What a minibinder needs to bind a Rhodomicrobium phage tail assembly protein

The most distinctive residue of this site is a glycine, which leaves bare backbone exposed in a loop just ahead of a tryptophan and two prolines. It belongs to our target, a phage tail assembly protein from Rhodomicrobium, shown here as what may be a single domain. Every structure and binding outcome below is a prediction, with no affinity measurement behind it.

Target sequence: MAAPAKETIYKLLVPVTFEGSERTEIKLRRVKARDIRDLEREDAGSAQTFFLISRLSGWPPEGVEEMDAADIEGVATIIEGFIGKKRPRR

Starting binder, 88 residues: MRRRHIRIMERYLASGDDEALLRRNTRDLYAAYREMQAIEDDLSPEDEALYELIQGVADGIIRERDPRRAYRANRRENLRRLAEIAAQ

Folding the sequences together gives this model.
């Protein structure tokens, strides 16, 4: 009964420090339907992005808010892969 | 592992007005949250209630954008829910 990896590791272009520790990578669990349900209750835009990243990584907002924009895009690409395909332009 | 996570939540809720203590206990809470998240699909039913409580605290911190405000706003309810979980 093989399953996809439970966590995906993304190496950060720009390290992030929170709670006195420097982080050079972020671990992301897969997206579940309840994450998407709860995401719709957040204000649109960056609030939704930060909510999802924080939920999947278990990072506090303090850490997510310090991520480089290129790393945010890299993580977003990984998250889109969890969902299976890009098509949200509709 | 369950006992440790309940104690971490208890310490978080006992932080009071001590900002440095709240910060440390919030750090430990997030570490516990990440541990449970890594095995989310395999949590026992009794651990699911604790996971949901911890996730709710984390969600509140996201919404308030301020750990102190989140702590104060929901401390009483979170204490009540933890007592129910610990009684199970």
């Amino acid at each position: 009964m093989a399953a996809p990896a439970k966590e995906t590791i993304y190496k950060l272009l720009v390290p992030v420090t929170f709670e006195g520790s420097e982080r050079t990578e972020i671990k992301l669990r897969r997206v579940k339907a309840r994450d998407i349900r709860d995401l719709e209750r957040e204000d649109a835009g960056s609030a939704q992005t930060f909510f999802l990243i924080s939920r999947l990584s278990g990072w506090p907002p303090e850490g997510v808010e310090e991520m480089d924009a290129a790393d945010i895009e890299g993580v977003a690409t990984i998250i889109e892969g969890f969902i299976g395909k890009k098509r949200p332009r509709r | 592992m369950r006992r440790r996570h309940i104690r971490i939540m208890e310490r978080y809720l006992a932080s009071g007005d001590d900002e440095a203590l709240l910060r440390r206990n919030t750090r430990d809470l997030y570490a516990a949250y990440r541990e449970m998240q890594a095995i989310e699909d395999d949590l026992s039913p009794e651990d699911e209630a604790l996971y949901e409580l911890i996730q709710g605290v984390a969600d509140g911190i996201i919404r308030e954008r301020d750990p102190r405000r989140a702590y104060r706003a929901n401390r009483r309810e979170n204490l009540r829910r933890l007592a129910e979980i610990a009684a199970q």

The binder meets the target with its second and third helices. Helix 2 runs past the target's loop of G58, W59 and P60 toward the basic residues R29 and K32. Helix 3 faces the target's F51, S54, R55 and P61. Each mutant is made from, and compared with, the best design so far, called the reference. Mutations always refer to the binder.

1. With Y30W, E40R and Q55E, predicted binding is stronger, and this mutant becomes the reference. The larger ring at binder position 30 keeps its contacts with target G58, W59 and P60 and now reaches P61. Binder Q55 only rested against target R55, whereas E55 adds salt bridges to target R29, R34 and R55. E40R looks unfavorable, since it trades salt bridges with target R29 and K32 for a positive charge near target R34. The gains plausibly outweigh that cost, but no single mutation can take the credit.

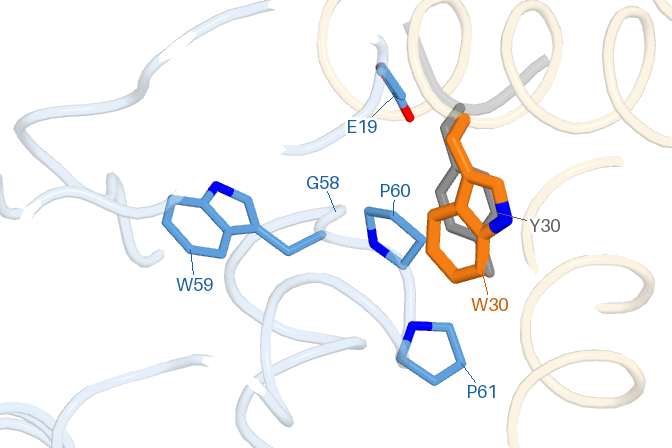
Y30W beside target G58, W59, P60 and P61, with the old side chain in gray, the new one in orange and target residues in blue. The close-ups each come from a single predicted structure, whose polar contacts are dashed; a bond that most other predictions lack is treated as absent in the text.

2. The mutant carrying R27W, D41V and R63N is expected to be a much weaker binder. In the reference, binder R27 lies against target E19, D41 grazes target K6, and R63 forms a salt bridge with target E42 while touching F51. The mutant has no reliable pose, so its contacts cannot be read. Losing the R63 salt bridge is one possible cause, as asparagine is short and neutral.

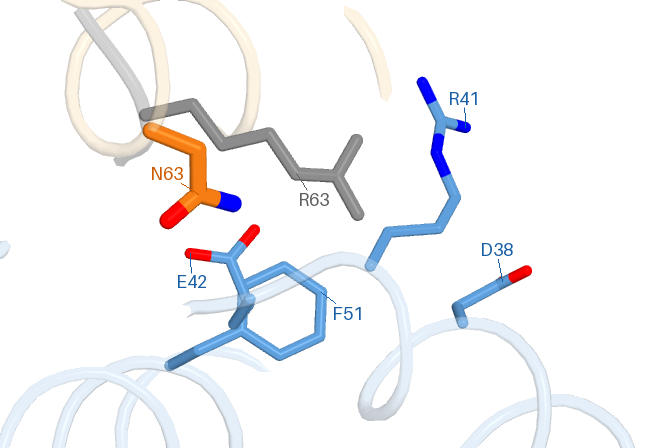
R63N near target R41, E42 and F51, with the mutant laid onto the reference pose.

3. Y33E alone makes the modelled interaction much weaker. Binder Y33 sits against target G58, and without it no convincing complex emerges. An aromatic ring can lie flat on the backbone that a glycine exposes. Glutamate probably fails because it offers less surface and brings a charge that prefers water.

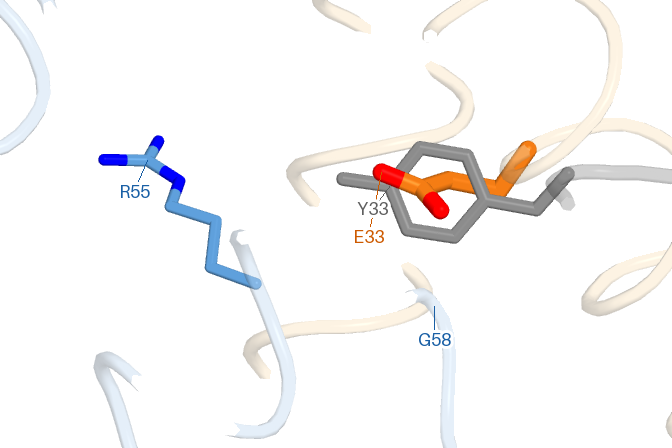
Y33E with target R55 and G58.

4. Combining D41L, E55R and R63W leaves predicted binding far weaker. The binder's placement becomes uncertain, but the old contacts suggest why. E55R puts a positive charge where an acid paired with target R29, R34 and R55, and R63W removes the partner of target E42. Binder D41 had little contact to lose. The effects cannot be separated here.

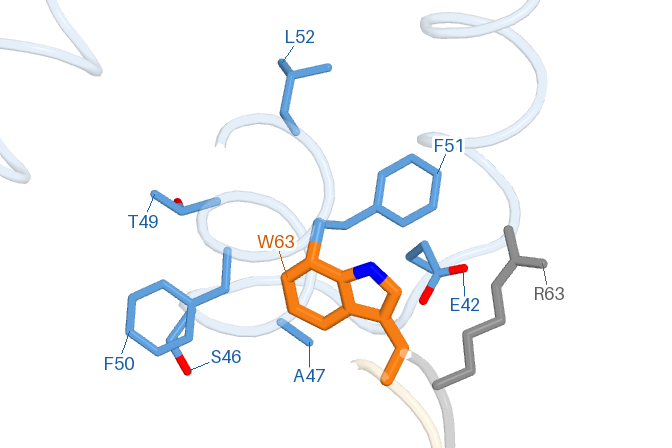
R63W near target E42, F50 and F51.

5. W30F and E55D together give a much weaker modelled interaction. Both are conservative, yet the mutant finds no dependable binding position. Phenylalanine may cover less of target G58 to P61 than tryptophan does, and aspartate, one methylene shorter than glutamate, may fall short of the target's arginines. Preserving chemical class does not guarantee preserving the fit.

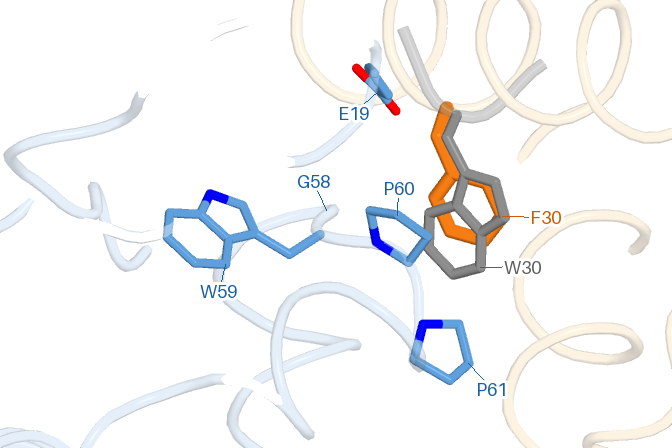
W30F beside target G58, W59, P60 and P61.

6. For R34N, predicted binding is much weaker. Binder R34 forms a salt bridge with target E19, lies against target G58 and donates a hydrogen bond to its backbone, all despite the nearby positive charge of target R23. The asparagine mutant cannot be placed with confidence. The likely explanation is that this position needs both the reach and the charge of arginine.

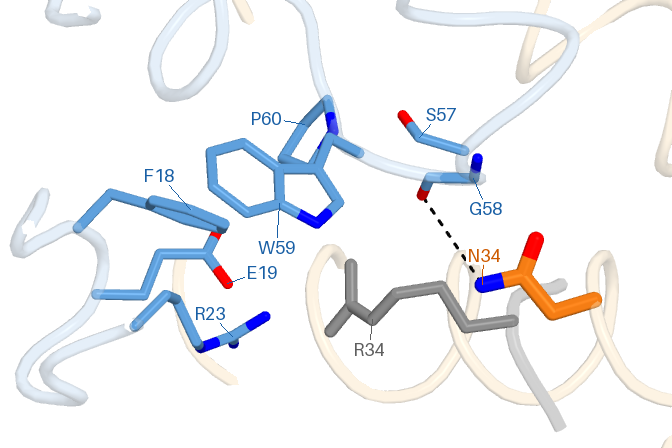
Binder R34N with target F18, E19, R23 and G58.

7. The I62M mutant is expected to be a stronger binder, and it takes over as the reference. Binder I62 touches target F51, S54 and P61. Methionine keeps S54 and P61 but contacts F50 in place of F51. Its longer, unbranched side chain presumably settles better into this largely nonpolar patch.

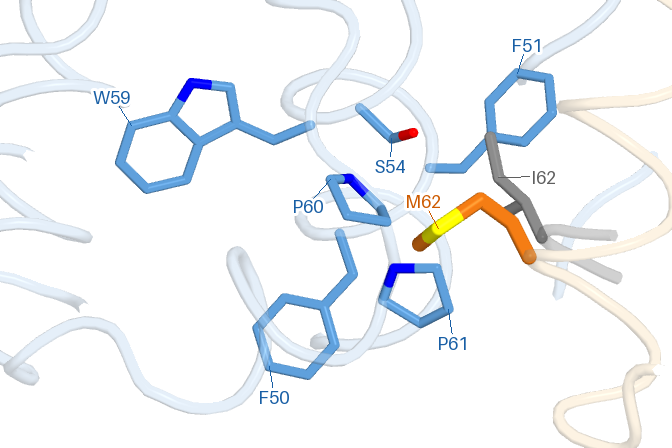
I62M among target F50, F51, S54 and P61.

8. When R27K, Y33E and M62L are combined, the modelled interaction gets much weaker. No trustworthy pose remains to show whether K27 still meets target E19, or L62 still meets target F50, S54 and P61. Y33E was very damaging by itself in mutant 3 and could account for the whole loss, so we learn little about the other two mutations.

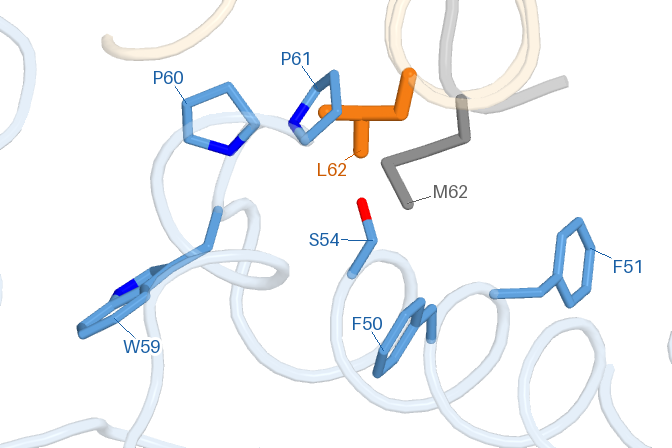
M62L near target F50, S54 and P61, with the mutant laid onto the reference pose.

9. A38G, D42F and Y51F leave predicted binding about the same, and the reference stands. Binder position 38 only brushes target E7, before and after. D42F gives up a salt bridge with target K6 for a faint contact with A3, and Y51F loses a hydrogen bond to target R29. Meanwhile binder R34 gains contact with target F18. The lost polar contacts appear dispensable, although gains and losses could be cancelling.

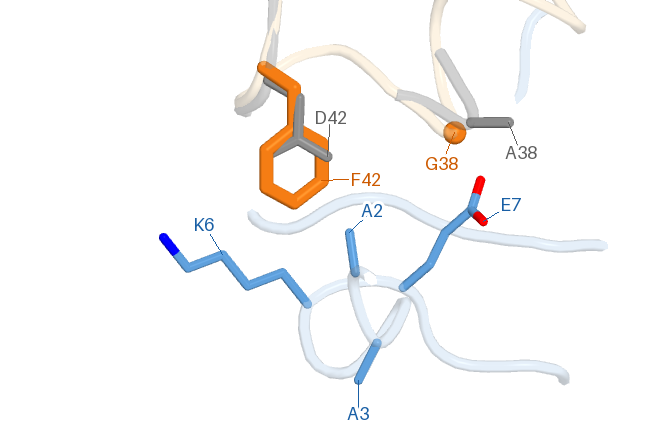
D42F and A38G near target A2, A3, K6 and E7.

10. With I8V, the modelled interaction is essentially unchanged, and the mutation is not kept. Position 8 lies in the binder's first helix, where neither isoleucine nor valine makes a lasting contact with the target. Removing a methyl group there seems to matter little.

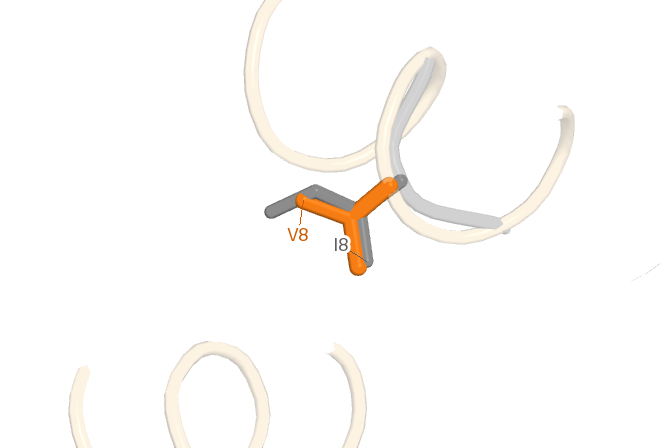
I8V, with no target residue close enough to be drawn.

11. Q37Y is expected to produce a far weaker binder. Binder Q37 lies against target R29 and hydrogen-bonds both to it and to the backbone of target R55. With tyrosine, the prediction no longer settles on a pose. A large, rigid ring may simply not fit the space between these residues.

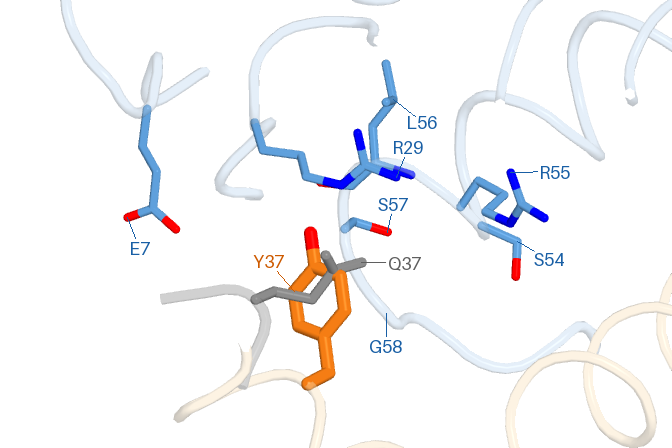
Q37Y with target R29, R55 and L56.

12. Predicted binding hardly moves with R65K, so the reference stays. Binder R65, in a loop, touches target E65 and forms a salt bridge with it, while lysine keeps no consistent contact. This ion pair at the edge of the site evidently adds little, perhaps because water competes for both charges.

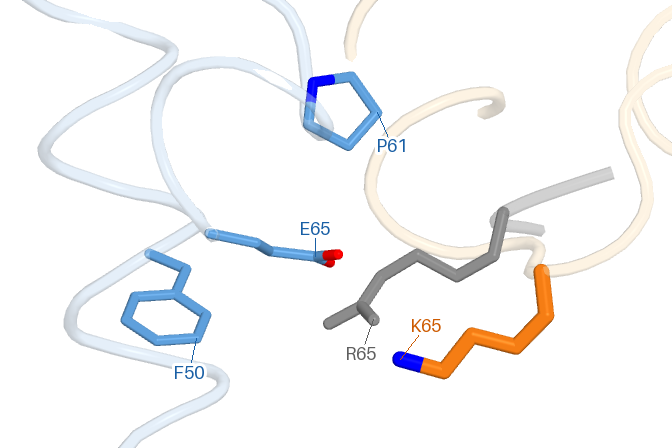
R65K near target F50, P61 and E65.

13. The combination of R34N, D42L and I61V makes the modelled interaction far weaker. It removes binder R34's links to target E19 and G58, drops the salt bridge from binder D42 to target K6, and trims the side chain that rests on target P61. The new pose is too uncertain to interpret. R34N did comparable harm alone, so this is no separate evidence against D42L or I61V.

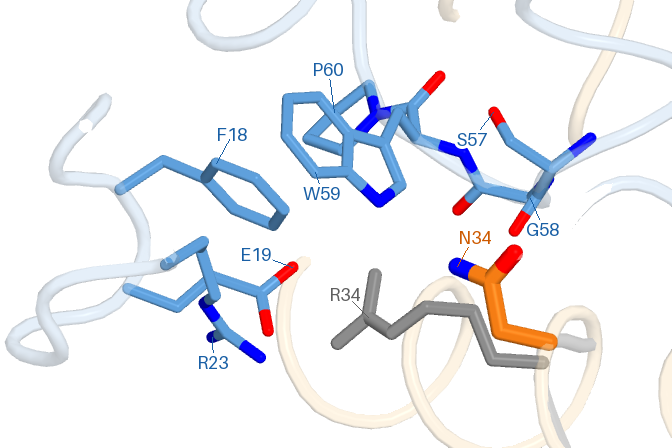
Binder R34N near target E19, R23 and G58, with the mutant laid onto the reference pose.

14. Y51R gives weaker predicted binding. The hydrogen bond from binder Y51 to target R29 disappears, and the new arginine sits near target R34. Binder R40 also loses its contact with target K32 and moves away from target R34. Mutant 9 lacked the same hydrogen bond at no evident cost, so the added positive charge is the likelier problem.

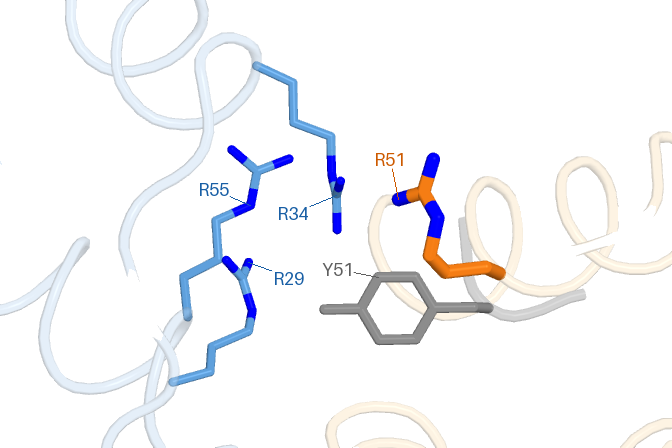
Y51R facing target R29, R34 and R55.

15. The mutant with Q37D and R40G is expected to be a much weaker binder. An acid near target R29 and one less positive charge near R29, K32 and R34 might seem helpful, yet no credible complex results. Aspartate may be too short to replace the contacts of binder Q37. Glycine gives up binder R40's packing against target R29 and K32 and may also loosen helix 2. Either mutation could be responsible.

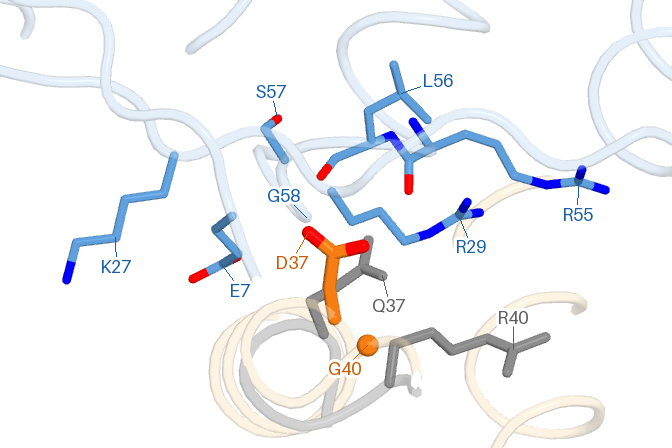
Q37D and R40G near target R29, R55 and L56, with the mutant laid onto the reference pose.

16. With Q37I the modelled interaction gets stronger, making this mutant the reference. Isoleucine cannot form glutamine's hydrogen bonds, but it stays against target R29 and gains contact with target L56. Taken with the tyrosine and aspartate mutants, this suggests that position 37 rewards a medium-sized side chain that fills the space, and that hydrogen bonding is optional.

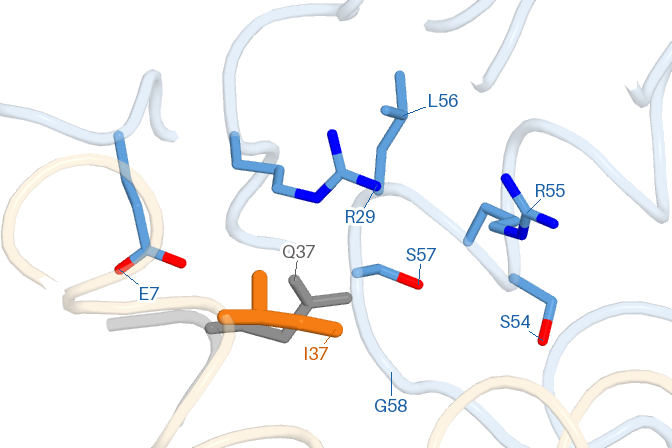
Q37I with target R29, R55 and L56.

17. R27N and W30H yield a mutant that is expected to be a stronger binder, and both are carried forward. Binder N27 touches target E19, as the arginine did. Binder H30 keeps only target P60 from the stretch that tryptophan covered. The contacts do not explain the gain, and neither mutation is tested alone.

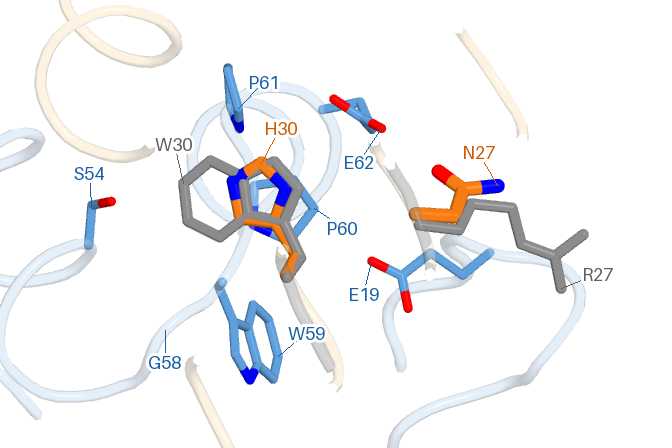
W30H and R27N near target E19, G58, W59, P60 and P61.

Mutant 17 is the best design overall, with a confidently modelled interface and much stronger predicted binding than the starting binder. Its differences from the start are R27N, Y30H, Q37I, E40R, Q55E and I62M.

Final sequence: MRRRHIRIMERYLASGDDEALLRRNTNDLHAAYREMIAIRDDLSPEDEALYELIEGVADGIMRERDPRRAYRANRRENLRRLAEIAAQ

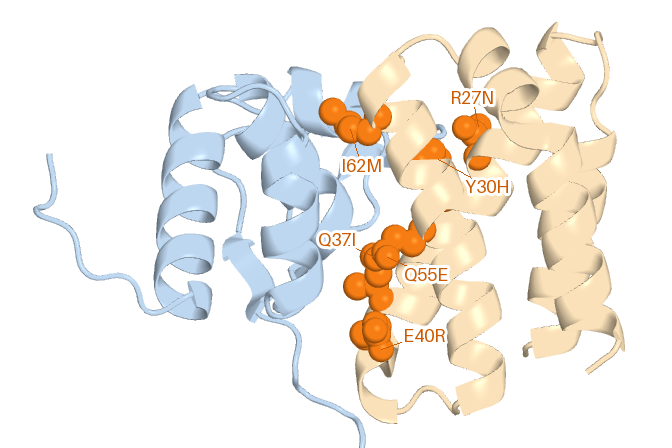
The final complex, with the target in pale blue, the binder in pale orange and side chains that differ from the start as orange spheres.

On helix 2, the predictions favor covering target G58 with tyrosine at binder position 33 and arginine at 34, which also reaches target E19. They favor a compact hydrophobic residue, isoleucine, at 37 against target R29 and L56. On helix 3, they favor methionine at 62 against target F50, S54 and P61. These preferences have the clearest support, because each rests on a single mutation.

Evidence from combined mutations is less direct. It points to glutamate at binder position 55 for the target's arginines, and to keeping arginine at 63 for target E42. Position 30 accepts tryptophan or histidine against target P60, and a large ring is not required. Binder positions 8, 38, 42 and 65 appear tolerant of the changes tried.

The predictions argue against glutamate at binder position 33, asparagine at 34, a bulky ring at 37 and arginine at 51. Shortening or reversing the acid at 55 also looks risky. Overall, they favor close packing around the target's glycine loop and the neighboring nonpolar patch, supported by charged side chains long enough to reach their partners.